The target was an XRE family transcriptional regulator from Lacticaseibacillus.

Target sequence: MIDAAPKMILLRGLQMDNYDKARKVLQSMALSKIAQETGISIGQIWHYRDRYEGIQKAPPAYVERIASLYRKKRV

Starting antibody Fv, numbered sequentially along each chain: VH: EVQLVESGGGLVQPGGSLRLSCAASGYTFSLSTIHWVRQAPGKGLEWVARVEIGDGSTSYNQKFKGRFTLSVDNSKNTAYLQMNSLRAEDTAVYYCARVDLDWWGQGTLVTVSS VL: DIQMTQSPSSLSASVGDRVTITCRSSQSLQDSNGDSLLHWYQQKPGKAPKLLIYTASRLLSGVPSRFSGSGSGTDFTLTISSLQPEDFATYFCSQEYGLPYTFGQGTKVEIK

Here is the predicted structure of the unmutated complex.
């Protein structure tokens, strides 16, 4: 029974998860622009930025939509 | 922790020029928007301009048309406000702030006087 | 430009009093999702403004629960349920519905 933990940790280290990307977007991008691009209400977007546990408990689809905006800033 | 630090304020004569800097840290600058807001001594707040860092697009309060110009240096995570043809009524503390005006720097004082 | 009118311009109150400040906009600040793009700020002398309430009624984390906001569209209210000595400050409403962004003229709250 060989330890697979190092491989899993390495894969996470090579690829930011959607929560990491979503948090970076929430901390830097205009919340009104996030709301416009994702279709999520601006009140919920403010909640996700403002409250530590907010994004952790968000629907996975919302996290994915917010995280997708991180990739769009590739230049 | 987000930080916005304004600099470049000081005393300048009427008709002079001054460049303010807003150095940002603690977040992804290239995704962001920076605003400038000013407050004359004892007065209310007045929005000046914003720059969308990602594409360089700018919006200006029409009141300042032609006198103030925004620019960005992404390598330094810094936005600039170039102020020209300064007048006594431009005397104010100038703040930079993030997109939603949820985080503000400490401000830098600009005094326009003979 | 969207005009923001606050009332009163100043008030004096005692510790423990309920304080109410109103803000009226010259047009609706409500977006297509029903959120009003109206915010409340506190500013103490020599300091930058500090956000208290966003989208009319949502309290920013870390802000004491004695602060609350209400209203929608054009008429908004900031309430301090029991005034504390540290609440001596000037309060501003702002709109981020349209450019240029505009602020109310401010309400100075003084301790009697």
């Amino acid at each position: 029974m060989i330890d697979a933990a190092p491989k899993m940790i390495l894969l996470r280290g090579l690829q930011m998860d959607n929560y990491d990307k979503a948090r970076k977007v929430l901390q830097s991008m205009a919340l009104s622009k996030i709301a416009q691009e994702t279709g999520i209400s601006i009140g919920q977007i403010w909640h996700y930025r403002d409250r530590y546990e907010g994004i952790q408990k968000a629907p996975p689809a919302y996290v994915e939509r917010i995280a997708s905006l991180y990739r769009k800033k590739r230049v | 922790e987000v930080q916005l630090v304004e600099s470049g304020g000081g005393l300048v004569q009427p008709g002079g020029s001054l460049r303010l800097s807003c150095a940002a840290s603690g977040y992804t600058f290239s995704l962001s928007t920076i605003h400038w807001v000013r407050q004359a001594p004892g007065k209310g707040l007045e929005w000046v301009a914003r720059v969308e860092i990602g594409d360089g697009s700018t919006s200006y309060n029409q009141k300042f048309k032609g006198r103030f110009t925004l620019s960005v240096d992404n390598s330094k995570n810094t936005a600039y406000l170039q102020m020209n043809s300064l007048r006594a009524e431009d005397t104010a503390v100038y703040y930079c702030a993030r997109v939603d005006l949820d985080w503000w720097g400490q401000g830098t004082l600009v005094t326009v006087s003979s | 430009d969207i005009q923001m009118t606050q009332s009163p311009s100043s008030l004096s109150a005692s510790v423990g009093d309920r304080v109410t400040i109103t803000c009226r906009s010259s047009q609706s600040l409500q977006d297509s999702n029903g959120d009003s793009l109206l915010h409340w700020y506190q500013q103490k002398p020599g300091k930058a403004p500090k956000l208290l309430i966003y989208t009319a009624s949502r309290l920013l984390s870390g802000v004491p629960s004695r602060f609350s906001g209400s209203g929608s569209g054009t008429d908004f209210t900031l309430t301090i349920s029991s005034l504390q000595p540290e609440d001596f400050a000037t309060y501003f409403c702002s709109q981020e519905y349209g450019l240029p962004y505009t602020f109310g003229q401010g309400t100075k709250v003084e301790i009697k």

All structures and binding effects described here, however plausible, were computed rather than measured.

## Step 1: heavy D100E

Heavy D100, in CDR-H3, hydrogen-bonded to the target L31 backbone, lay against target L31 and W46, and formed a salt bridge with target R49. Lengthening it to glutamate was predicted to be neutral, so the starting design remained the parent, the best design so far. E100 lost the salt bridge but added hydrogen bonds to target S32, while heavy V99 reached target L31. These changes may have offset one another.

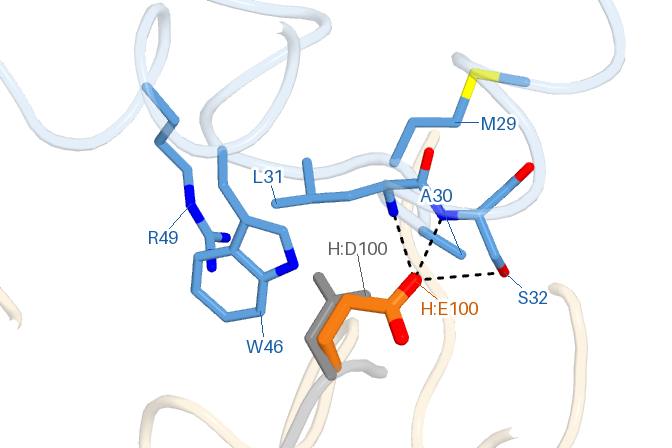
Heavy D100E, with the old side chain in gray, the new one in orange, and target residues including L31, S32, W46 and R49 in blue. The close-ups each come from a single predicted structure, whose polar contacts are dashed; the text follows the consensus of the predictions, so the two can differ.

## Step 2: heavy T33D

Heavy T33, in CDR-H1, only grazed target S28. Aspartate was expected neither to help nor to hurt, and was not kept. D33 stayed peripheral, brushing target A30. Elsewhere, heavy E52 gained a salt bridge to target K33 as heavy D100 lost its bridge to target R49, possibly an even trade.

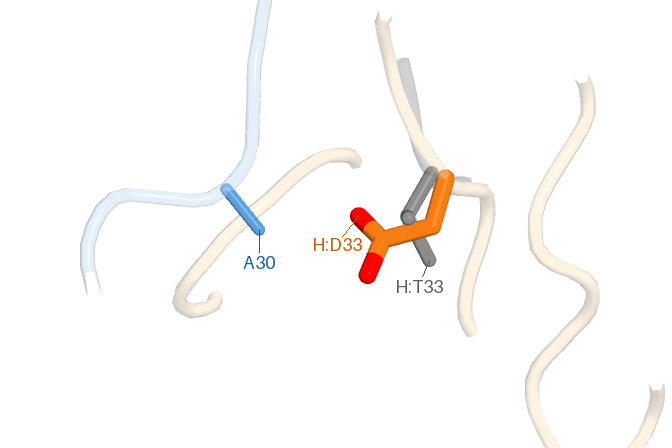
Heavy T33D, shown with target A30.

## Step 3: light Y54K

Light Y54, a framework residue, rested against target W46. Replacing it with lysine was expected to reduce affinity, and the parent was retained. K54 could not be placed reliably. A flexible, charged side chain was probably a poor substitute for an aromatic ring beside tryptophan.

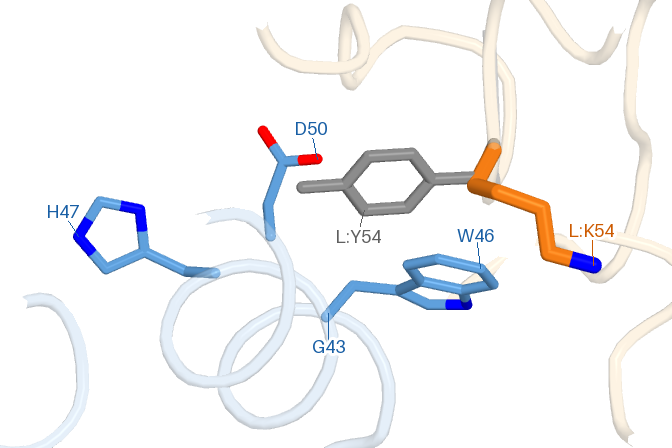
Light Y54K, shown with target G43, W46, H47 and D50.

## Step 4: light R58H

Light R58, in CDR-L2, lay against target G43. The histidine variant was level with the parent by the score and was set aside. The position of H58 was uncertain, so its contacts offered no explanation, but the result suggested that arginine contributed little here.

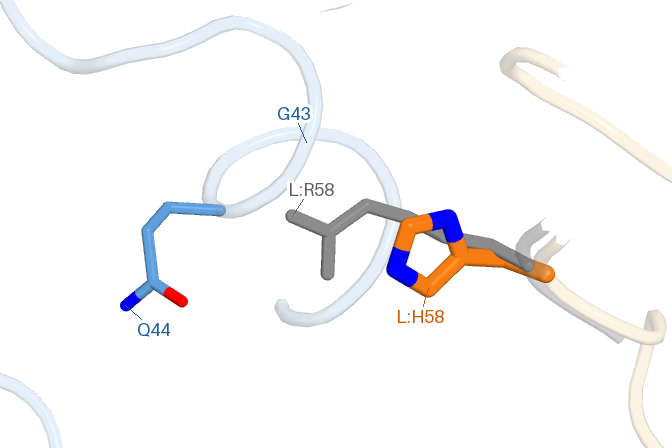
Light R58H, shown with target G43 and Q44.

## Step 5: heavy T28I

Heavy T28, in CDR-H1, made only glancing contact with target K24 and S28. With isoleucine, the modelled interface improved, and this design became the parent. I28 packed against target K24, S28 and Y70, and its backbone hydrogen-bonded to target S28. In this background, the larger nonpolar side chain may have helped seat the loop against the tyrosine ring and the aliphatic part of the lysine.

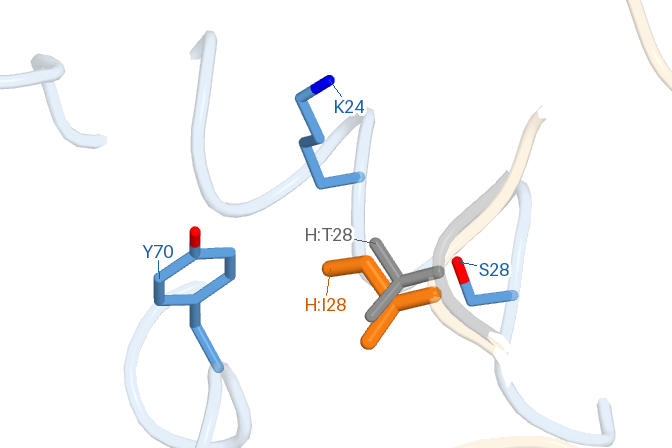
Heavy T28I, shown with target K24, S28 and Y70.

## Step 6: heavy D100E

In the new parent, heavy D100 still contacted target L31, W46 and R49. Glutamate was again predicted to be neutral and was not adopted. E100 hydrogen-bonded to the backbone of target L31 and S32 and touched target A30, but left W46 and R49. Light Y54 gained packing on target L31 and I42, while heavy D102 and light L51 lost target W46. Gains and losses apparently balanced.

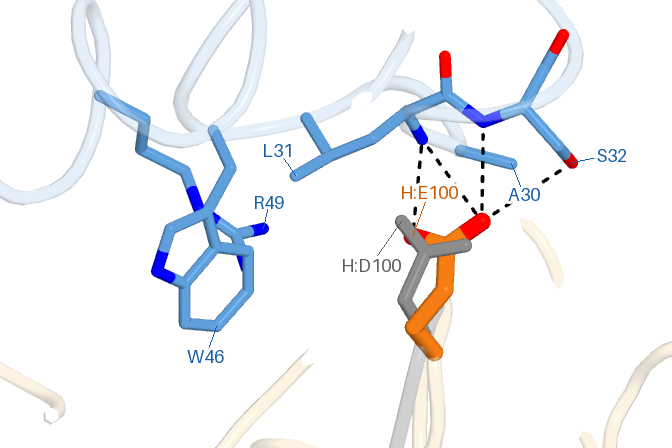
Heavy D100E, shown with target A30, L31, S32, W46 and R49.

## Step 7: heavy D100N

This edit removed the charge but kept the size of heavy D100, which bonded to the target L31 backbone and paired with target R49. It was predicted to be deleterious, so aspartate stayed. N100 had no well-defined placement. Because glutamate had been tolerated without the R49 salt bridge, the position probably favored a carboxylate, a strong acceptor for backbone amides, more than that particular ion pair.

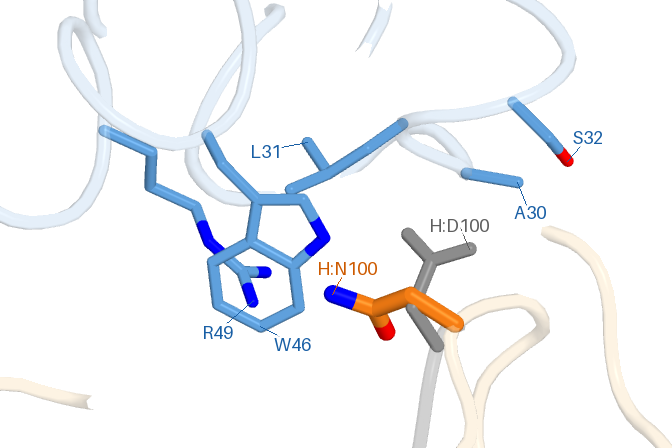
Heavy D100N, shown with target A30, L31, S32, W46 and R49.

## Step 8: light L60R

Light L60, in CDR-L2, sat against target D50. Arginine was expected to enhance affinity and was carried forward alongside heavy T28I. R60 lay against target W46 instead, light R58 also reached W46, and light Y54 reached target L31. Heavy D100 and D102 lost contact with W46, and heavy S32 lost its hydrogen bond to target S28. The benefit may have come from fuller light-chain coverage of the tryptophan, as no salt bridge to target D50 appeared.

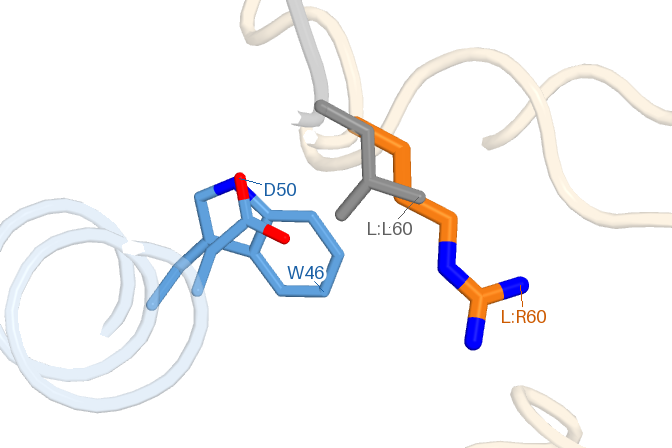
Light L60R, shown with target W46 and D50.

## Step 9: light L37W

Light L37, in CDR-L1, made a nonpolar contact with target I42. The modelled interface deteriorated with tryptophan, and leucine was kept. W37 touched target S32 as well as I42. Heavy D100, heavy D102 and light H39 gained contact with target W46, while light R58 and R60 lost it and light Y54 lost target L31. The bulky ring seemed to undo much of the arrangement that had accompanied light L60R.

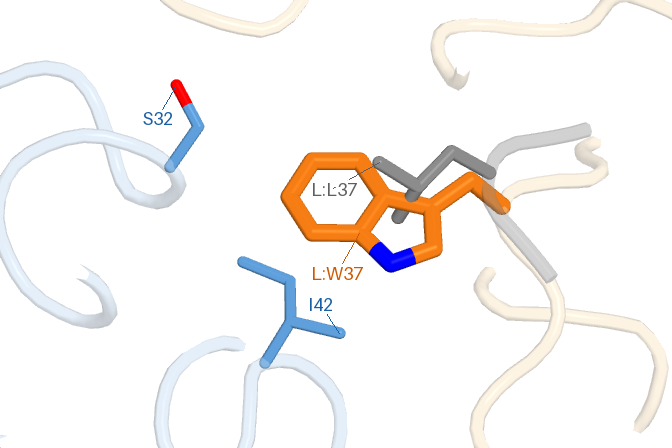
Light L37W, shown with target S32 and I42.

## Step 10: heavy V99N

Heavy V99, in CDR-H3, packed against target M29 and A30. The asparagine variant was far superior by the score and became the parent. N99 preserved that packing and added hydrogen bonds to the backbone of target S28 and A30. Heavy D100 gained bonds to the backbone and side chain of target S32 but lost its R49 salt bridge, and light L51 lost target W46. The amide probably satisfied exposed backbone groups that valine could only cover.

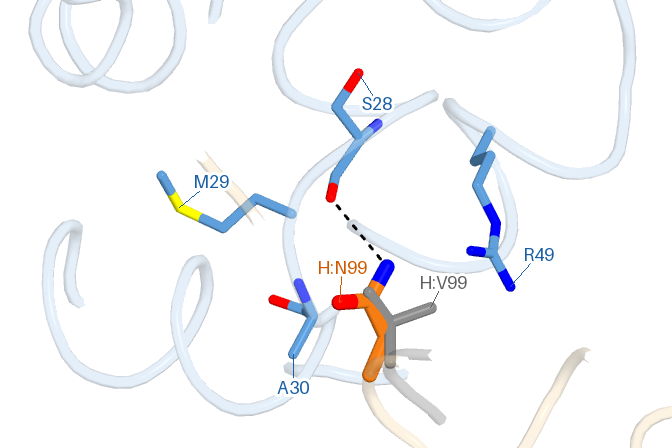
Heavy V99N, shown with target S28, M29, A30 and R49.

## Step 11: light R58G

Light R58 now touched both target G43 and W46. Removing its side chain was predicted to be neutral, leaving the parent unchanged. G58 made no persistent target contact. Heavy D100 and light L51 regained target W46, while light Y54 lost target L31 and I42 and heavy L31 lost target V25. Other residues could apparently cover the tryptophan in place of the arginine.

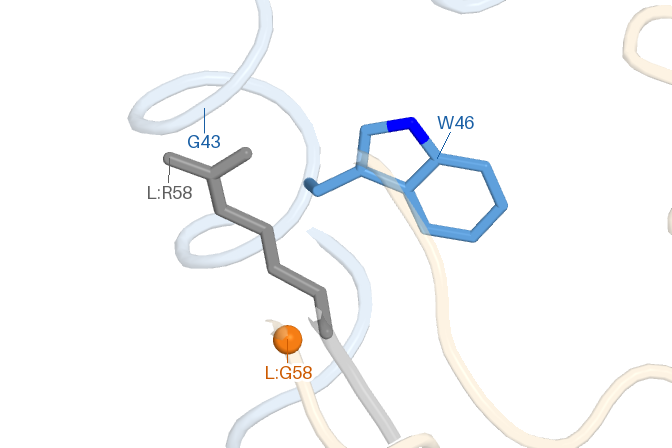
Light R58G, shown with target G43 and W46.

## Step 12: light N33Q

Light N33, in CDR-L1, rested on target S41. Glutamine was expected to leave affinity about the same and was not retained. Q33 kept the contact and added hydrogen bonds to the backbone of target G39 and S41. These may only have repaid the cost of displacing water and ordering a longer side chain.

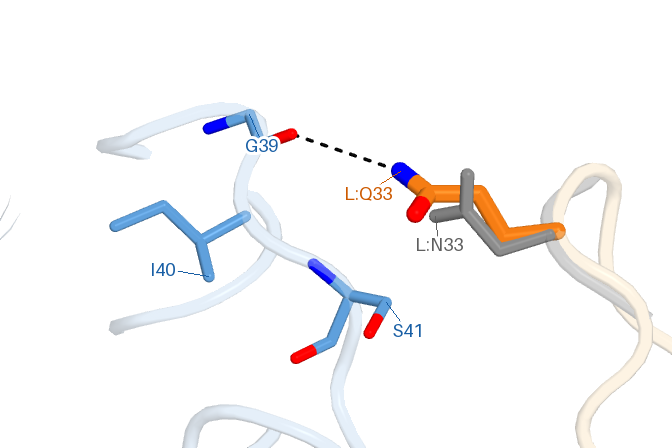
Light N33Q, shown with target G39, I40 and S41.

## Step 13: heavy S32Y

Heavy S32, in CDR-H1, scarcely reached target S28 in this parent. Tyrosine was expected to hurt substantially, and the edit was discarded. Y32 pressed against target S28, heavy Y27 shifted from target S28 to Q27, and heavy I28 lost target K24. The large ring probably crowded the loop out of its fit on the target helix, which renewed contacts with target W46 elsewhere did not offset.

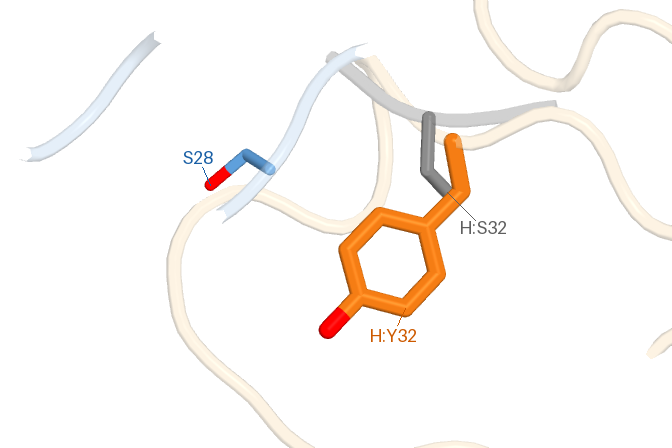
Heavy S32Y, shown with target S28.

## Step 14: light R58K

This edit preserved the positive charge of light R58, which lay against target G43 and W46. The modelled interface neither improved nor deteriorated, and the parent stood. K58 touched the same target residues. Together with the histidine and glycine results, this suggested little preference for size or charge here.

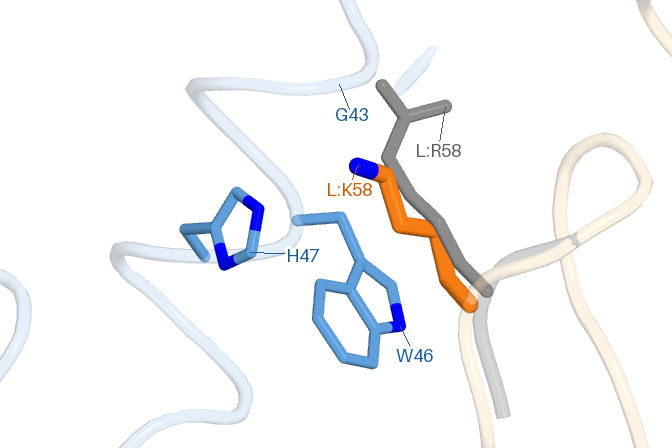
Light R58K, shown with target G43, W46 and H47.

## Step 15: heavy I28T

Heavy I28 packed against target K24 and Y70 and bonded through its backbone to target S28. Restoring the original threonine was predicted to be neutral, so the parent kept isoleucine. T28 retained the backbone bond but lost the packing. The contacts did not fully explain the contrast with step 5, although the intervening edits may have held the loop well enough to make that packing dispensable.

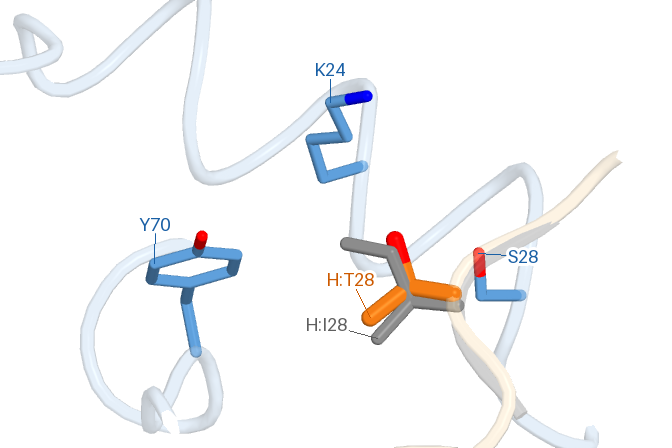
Heavy I28T, shown with target K24, S28 and Y70.

## Best design and target preferences

The best design carried heavy T28I + heavy V99N + light L60R. It was far superior to the starting design by the score, and its interface was predicted with confidence.

Final sequences: VH: EVQLVESGGGLVQPGGSLRLSCAASGYIFSLSTIHWVRQAPGKGLEWVARVEIGDGSTSYNQKFKGRFTLSVDNSKNTAYLQMNSLRAEDTAVYYCARNDLDWWGQGTLVTVSS VL: DIQMTQSPSSLSASVGDRVTITCRSSQSLQDSNGDSLLHWYQQKPGKAPKLLIYTASRLRSGVPSRFSGSGSGTDFTLTISSLQPEDFATYFCSQEYGLPYTFGQGTKVEIK

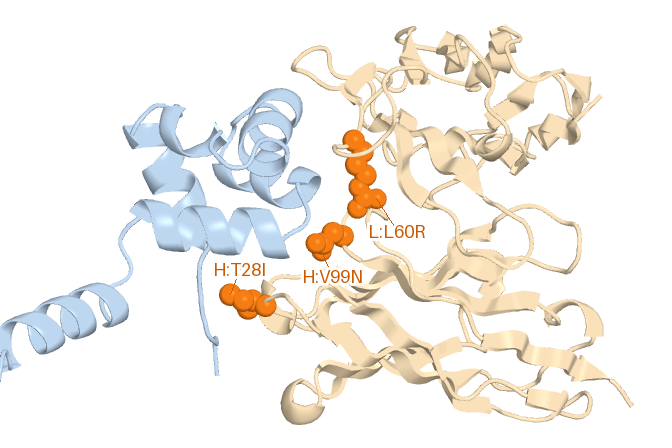
The whole final complex, with the target in pale blue, the binder in pale orange, and side chains that differ from the start as orange spheres.

Above all, the predictions favored polar CDR-H3 side chains that hydrogen-bonded to the target backbone from S28 to S32: asparagine at heavy 99 and a carboxylate, from aspartate or glutamate, at heavy 100. In the final model, heavy R98 also bonded to the target Q27 backbone, and salt bridges joined heavy E52 to target K33 and heavy D102 to target R49, although these positions were never edited.

Around target I42 and W46, the predictions favored an aromatic ring at light 54 and a moderately sized nonpolar residue at light 37. Arginine was preferred to leucine at light 60, perhaps indirectly, since its W46 contact was not evident in the final model. Along the target helix at K24 to S28, a small residue was favored at heavy 32, while the advantage of isoleucine at heavy 28 depended on the background.

The changes predicted to be deleterious were large rings at heavy 32 or light 37, lysine at light 54, and loss of the charge at heavy 100. Heavy 33, light 33 and light 58 tolerated the edits tried but offered no predicted gain.